User: How does a nanobody grip a surface that mixes hydrophobic patches, acidic side chains and exposed loop backbone? My target is a TOBE domain-containing protein from Streptomyces.

Target: MYVTHDQAEVMSLSDRIAVFMHGRLQQVGTPTEIYETPATPEVAGFIGRCNLLEGRVDSTEGETVQVELAKTGQRLRVAGVCSAGSSATVGLRSERITLTDRADAPHDGAVNVLRARIEQCSYTGARFEYELSVGGLRVHAESPVRHTDGEINLIIRPDDCLLFPAQV

Starting nanobody: QVQLQESGGGLVQPGGSLRLSCAASGSTFNILGMGWYRQAPGKQREQVATIYVTGSTNYADSVKGRFTISRDNAKNTVYLQMNSLKPEDTAVYYCNAKFRGYRNRVESSWGQGTQVTVSS

Predicted starting complex, target first:
């Protein structure tokens, strides 16, 4: 899912900003707060590139939840709290995804490991940008290095996953 | 940063009722859930009731059917209606908010605590 900024409005309040979408206040905070802890998927898409993946929380453990992605059935451990059974969107910022060719990706559950296929690679002069397929879902990621075409592992920390539970 | 202000504790007879309130202020956009914990003398703090941003609730078994947690979003306030109180409900009740903090880590803020005493 790709969110544009053409309906967003921003107001500055000293070192804080207010983000409005369609005239409704979405969040007030410092730029860092808005970027690091966006309150909604719409705000997450406002600053930077953020992949938005739909799923359902199928278990909870402490301050981490397990989300089963709707289209692929793959599971992610995500920082956050909510009731099991909730629908949720998981946000993944492109620059927070680590790409690795290594076959020895971690297996202990400390990080998420997703298998993906490289669909496209573009060089921007500073970084490589990848369009990836994760079981049919499109995911964008950035890397400072070029990776071998084909299949690749995505390493994602639970703290780098943004949890947006469905509203009732 | 989320700050919490509790109210509503007191002394009540067995079978009585109390209503606790907890108002949140500060960075309330990042709140994931709010609720109450309690701590009796000499015991560990235990979860009592939680309400998540989705509206879903969770209760300790010992209070199910007697306590009800609710939320007023306009006031950023949660309430704990405590009915059919028993002496074993005597404790300091602490409001808790879980929110997204630094680097997206789940953090907690705690209220100062309010005493609930159930006794003849």
């Amino acid at each position: 899912m790709y969110v544009t900024h053409d309906q967003a409005e921003v107001m500055s309040l000293s070192d804080r900003i207010a983000v409005f979408m369609h005239g409704r206040l979405q969040q007030v905070g410092t730029p860092t707060e808005i970027y690091e802890t966006p309150a909604t998927p719409e705000v997450a898409g406002f600053i930077g590139r953020c992949n938005l993946l739909e799923g359902r929380v199928d278990s909870t453990e402490g301050e981490t939840v397990q989300v089963e992605l709707a289209k692929t059935g793959q599971r992610l451990r995500v920082a956050g709290v909510c009731s099991a059974g909730s629908s949720a969107t998981v946000g993944l910022r492109s620059e927070r995804i680590t790409l690795t060719d290594r076959a020895d990706a971690p297996h202990d559950g400390a990080v998420n490991v997703l298998r993906a296929r490289i669909e496209q690679c573009s060089y921007t002069g500073a970084r490589f940008e990848y369009e990836l397929s994760v079981g049919g879902l499109r995911v964008h990621a950035e890397s400072p290095v070029r990776h071998t075409d084909g299949e690749i592992n995505l390493i994602i920390r639970p703290d780098d996953c943004l949890l947006f539970p469905a509203q009732v | 940063q989320v700050q919490l202000q509790e109210s509503g504790g007191g002394l009540v007879q067995p079978g009585g009722s109390l209503r606790l309130s907890c108002a949140a202020s500060g960075s309330t956009f990042n709140i994931l859930g709010m609720g109450w914990y309690r701590q009796a003398p000499g015991k560990q703090r235990e979860q009592v009731a939680t309400i998540y941003v989705t509206g879903s609730t969770n209760y300790a078994d010992s209070v199910k059917g007697r306590f009800t947690i609710s939320r007023d979003n306009a006031k950023n306030t949660v309430y704990l209606q405590m009915n059919s109180l028993k002496p074993e409900d005597t404790a300091v009740y602490y409001c808790n908010a879980k929110f997204r903090g630094y680097r997206n880590r789940v953090e907690s803020s705690w209220g100062q605590g309010t005493q609930v005493t159930v006794s003849s």

Model: It has to cover nonpolar surface while replacing the hydrogen bonds that polar groups lose with water. No experiments stand behind these structures or binding outcomes; all are computed predictions. Numbering is sequential along each chain, not an antibody scheme. Each trial alters the baseline, the best nanobody so far.

User: If the baseline acquires G101S, which way does binding move?

Model: Sharply downward, the prediction says. The binder's G101, in CDR3, only grazes target T37, and with serine no reliable bound arrangement emerges. The loop may need a backbone shape that glycine adopts more easily. G101 stays.

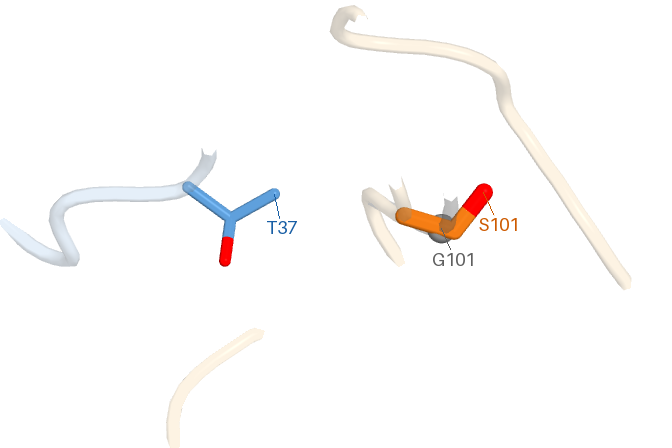
G101S beside target T37, with the old side chain gray, the new one orange and target residues blue. The close-ups each come from a single predicted structure, whose polar contacts are dashed; the description keeps to bonds found in a majority of the models.

User: Say whether S27D raises binding.

Model: It does, as modelled, and D27 joins the baseline. In CDR1, S27 brushes target E33, and aspartate puts a like charge near it, which cannot explain the gain. Elsewhere, the binder's N30 adds packing against target T37 and a hydrogen bond to its backbone, and the binder's Y52 reaches target S83. These may outweigh the repulsion.

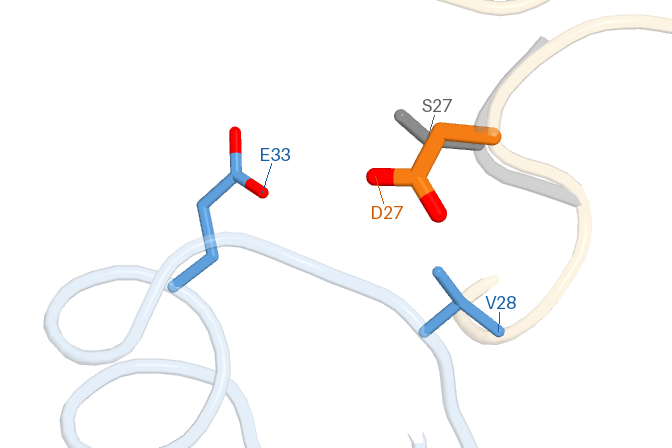
S27D with target V28 and E33.

User: Is binding diminished in the R100L variant?

Model: Yes, predicted binding is greatly diminished. In CDR3, R100 rests against target T37 and hydrogen-bonds to the backbone of target P38 and L163. Leucine's side chain cannot donate those bonds, which may be why the variant finds no dependable placement.

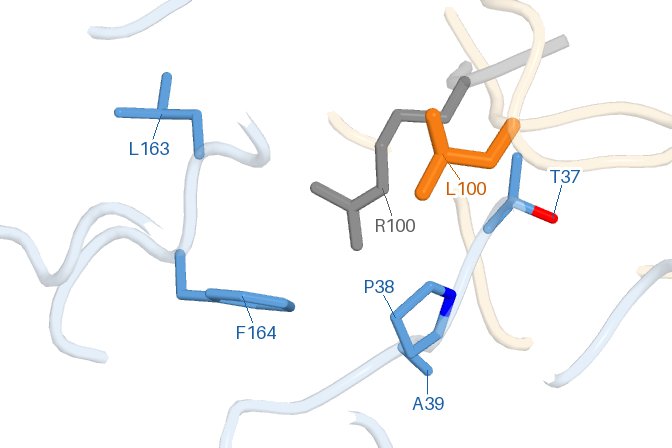
R100L, laid onto the earlier design's pose, with target T37, P38, A39, L163 and F164.

User: Is N30D something I'd regret ordering?

Model: Probably; predicted binding gets far worse. In CDR1, N30 lies against target T37 and hydrogen-bonds to its side chain and backbone. With aspartate, the complex is too uncertain to read. Trading the amide's donor group for a negative charge plausibly breaks that network.

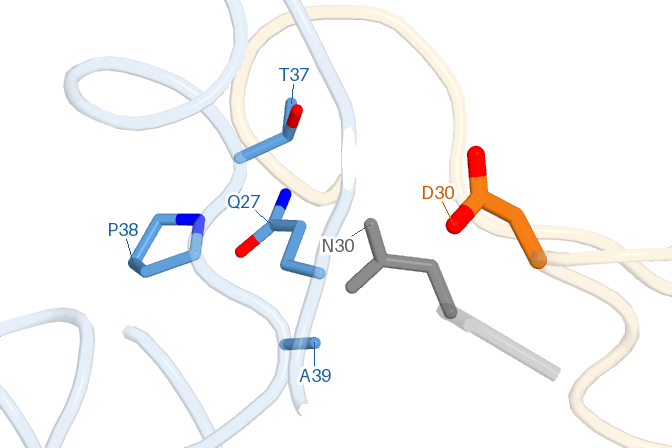
N30D with target Q27, T37, P38 and A39.

User: Suppose the baseline gains G101R. Where does binding go?

Model: Downward, by prediction. Arginine skims target T37, as glycine does. The binder's Y102 and R103 gain packing and a salt bridge, respectively, with target E36, and its V53 gains a backbone hydrogen bond with target V168. But its N30 loses packing and a hydrogen bond at target T37, and its L32 leaves target V81. The new contacts apparently fail to compensate.

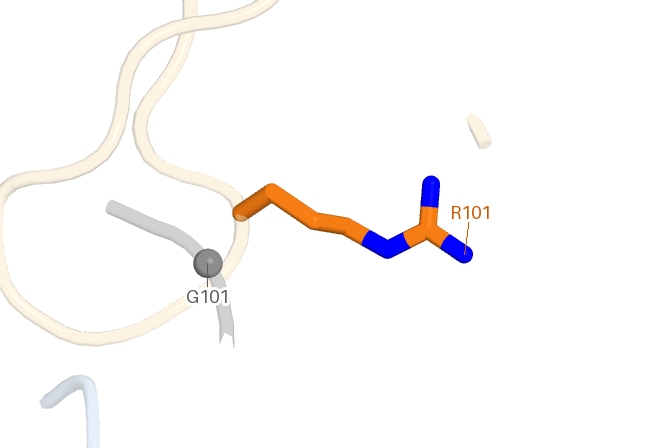
G101R, with no target residue close enough to draw.

User: Tell me whether R100E raises binding.

Model: It doesn't; it lowers predicted binding steeply. Arginine's bonds to the target backbone give way to no credible docking. Glutamate probably offers only acceptors where the target's carbonyl oxygens need a donor.

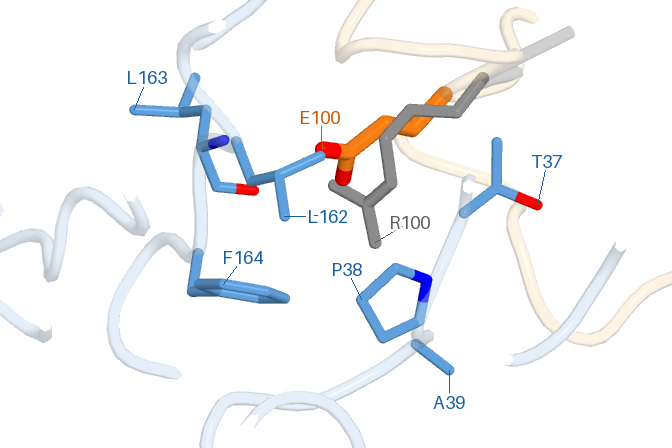
R100E, laid onto the earlier design's pose, with target T37, P38, A39, L162, L163 and F164.

User: Does T54Y diminish binding?

Model: Yes, severely, in the prediction. In CDR2, T54 sits against target P165. Tyrosine keeps that contact, adds target A166 and Q167, and makes a backbone-to-backbone hydrogen bond with target V168. Meanwhile, the binder's R103 nears the like-charged target R96, and its N30 loses packing and the backbone bond at target T37. Accommodating the ring may shift the binder unfavorably.

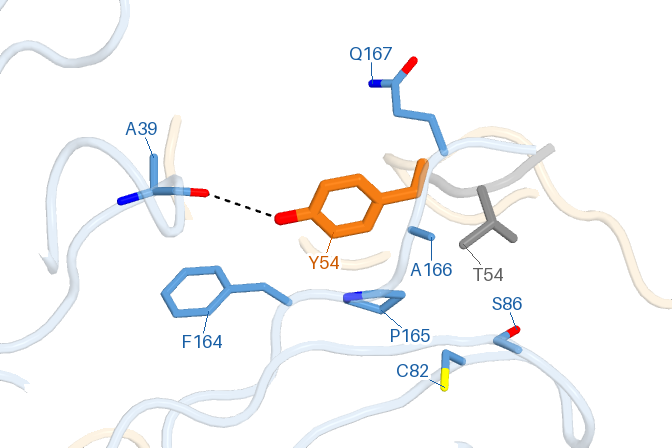
T54Y with target A39, C82, S86, F164, P165, A166 and Q167.

User: Would I regret ordering G33A?

Model: No, it improves predicted binding, and the baseline now carries A33 alongside D27. In CDR1, G33 has no lasting target contact, while alanine lightly touches target V81. That is little to explain the gain; the methyl might fill a small gap or steady the backbone.

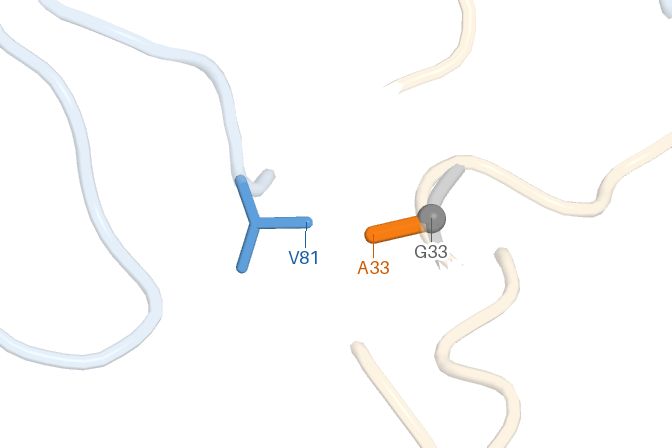
G33A with target V81.

User: If the baseline picks up T28I, which direction does binding take?

Model: Probably neither; the prediction stays about flat, so T28 remains. Neither side chain at this CDR1 position consistently meets the target. The binder's N30 loses its hydrogen bond to the side chain of target T37, at no evident cost.

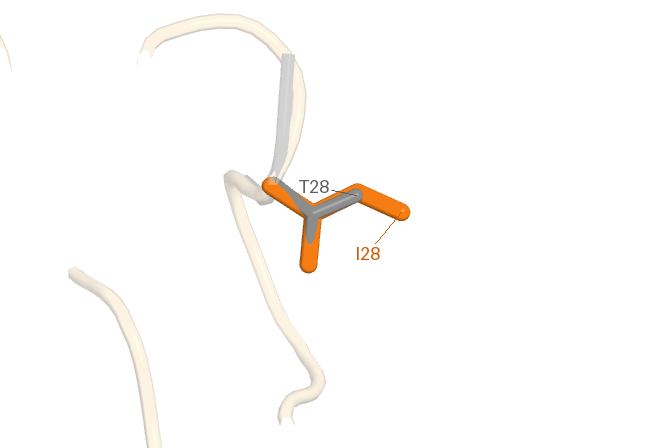
T28I, with no target residue near enough to draw.

User: Say whether R100T strengthens binding.

Model: It doesn't; computed binding falls. Threonine still leans on target T37 but loses the bonds to the P38 and L163 backbone, probably because it is too short. The binder also loses some N30 contacts with target T37 and its Y52 contact with target V81. New packing, of its L32 on target P165 and its N104 on target D159, seems insufficient.

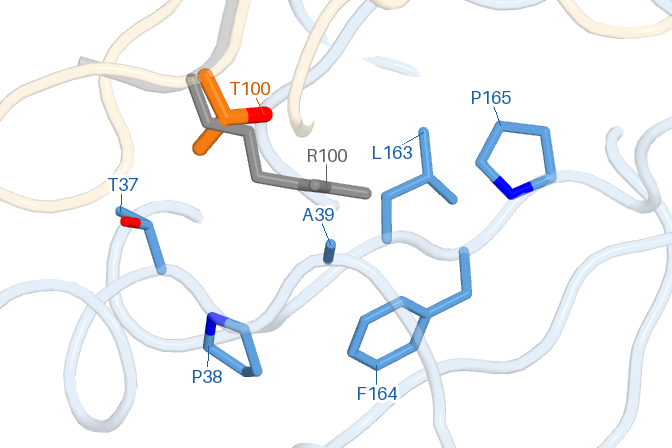
R100T with target T37, P38, A39, L163, F164 and P165.

User: Is binding weaker in the N30I variant?

Model: Yes, it is expected to be weaker. Asparagine's hydrogen bonds and packing at target T37 become glancing contacts with target Q27 and T37, and the binder's Y52 leaves target V81. Hydrophobic bulk appears a poor replacement for the amide.

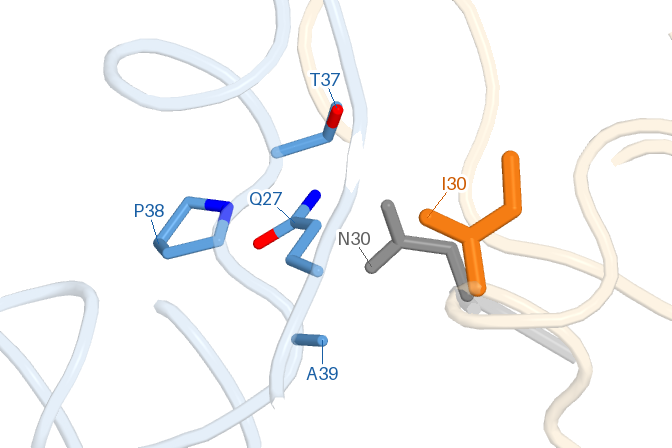
N30I with target Q27, T37, P38 and A39.

User: Binding-wise, is R100K an order I'd regret?

Model: No, predicted binding improves, and K100 enters the baseline. Lysine gives up arginine's packing on target T37 but keeps the bonds to the P38 and L163 backbone, while the binder's L32 gains target P165. Its compact charged tip may fit these carbonyls more comfortably.

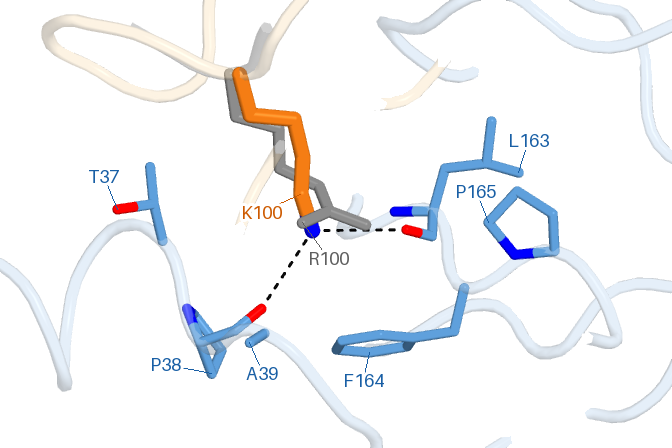
R100K with target T37, P38, A39, L163, F164 and P165.

User: Were the baseline to acquire G101T, how would binding move?

Model: Far downward, as modelled. Threonine, like glycine, hardly meets target T37. The binder's T54 gains a backbone hydrogen bond with target V168, but its D27 moves away from target E33, and its N30 loses packing and the backbone bond at target T37. A reshaped CDR3 may be unseating CDR1.

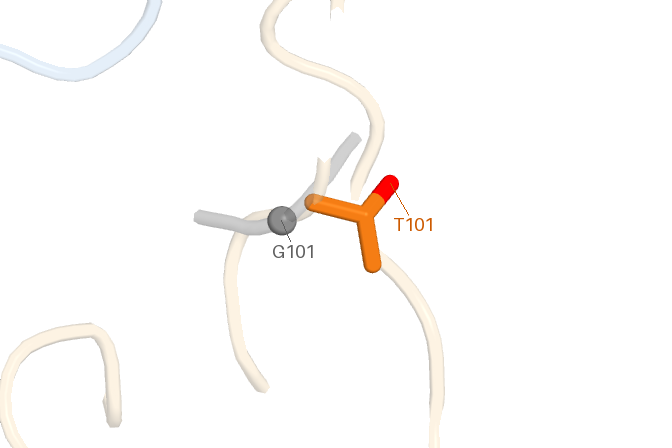
G101T, with no target residue within drawing distance.

User: Does K100V raise binding?

Model: It doesn't; predicted binding drops heavily. Lysine bonds to the backbone of target P38 and L163, whereas valine yields no trustworthy complex. It presumably lacks both the reach and the donor group.

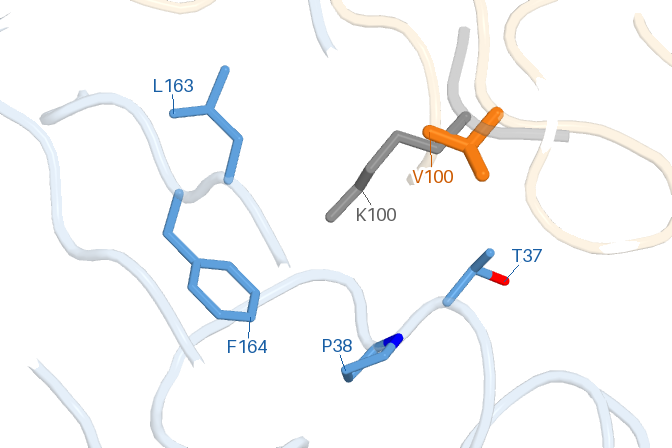
K100V, laid onto the earlier design's pose, with target T37, P38, L163 and F164.

User: Is binding diminished with F29S?

Model: Yes, the predicted loss is large. In CDR1, F29 covers the target strand from L25 to V28, while serine makes no stable contact. The binder's N30 loses packing and the backbone bond at target T37, its D27 leaves target E33, and its R105 approaches the like-charged target R157. The ring likely anchors the loop.

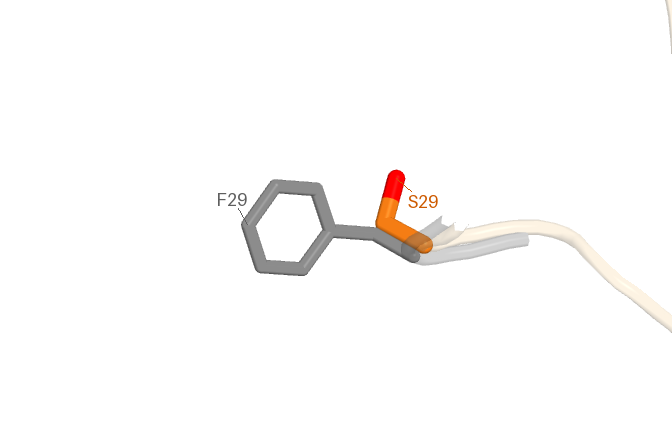
F29S, with the old binder laid onto the new pose and no target residue close enough to draw.

User: Which design comes out best, and what does this target want?

Model: The design with the substitutions S27D, G33A and R100K is predicted to bind far better than the start, with a confidently modelled interface.

Final nanobody: QVQLQESGGGLVQPGGSLRLSCAASGDTFNILAMGWYRQAPGKQREQVATIYVTGSTNYADSVKGRFTISRDNAKNTVYLQMNSLKPEDTAVYYCNAKFKGYRNRVESSWGQGTQVTVSS

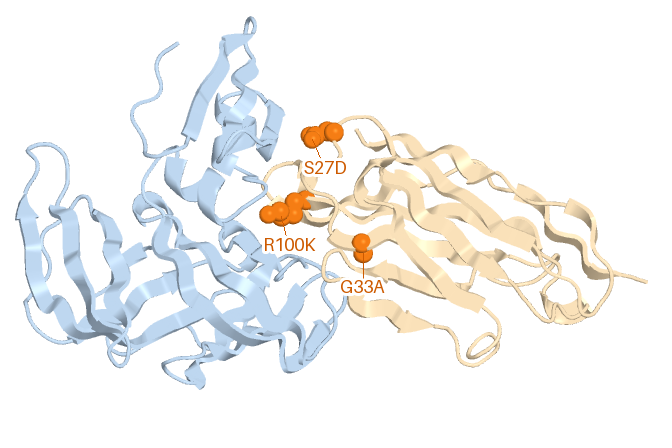
The whole final complex, with the target pale blue, the binder pale orange and the S27D, G33A and R100K side chains as orange spheres.

The predictions favor a hydrophobic anchor combined with hydrogen bonds to exposed target backbone. On the binder, that means the F29 ring against target L25 to V28, the N30 amide at target T37, and a long, positive donor at 100, preferably lysine, for target P38 and L163. They also favor the binder's G101, D27 and A33, for less certain reasons.

Other binder contacts go untested: L32 and Y52 pack around target V81, K98 forms a salt bridge with target E63, and N104 bonds to the backbone of target D159 and C161.

The predictions argue against shrinking the binder's F29 to serine, replacing its N30 with an acidic or nonpolar residue, putting short, nonpolar or acidic side chains at 100, or adding a side chain at 101. They also disfavor tyrosine at 54, where extra local contact comes with a looser hold on target T37.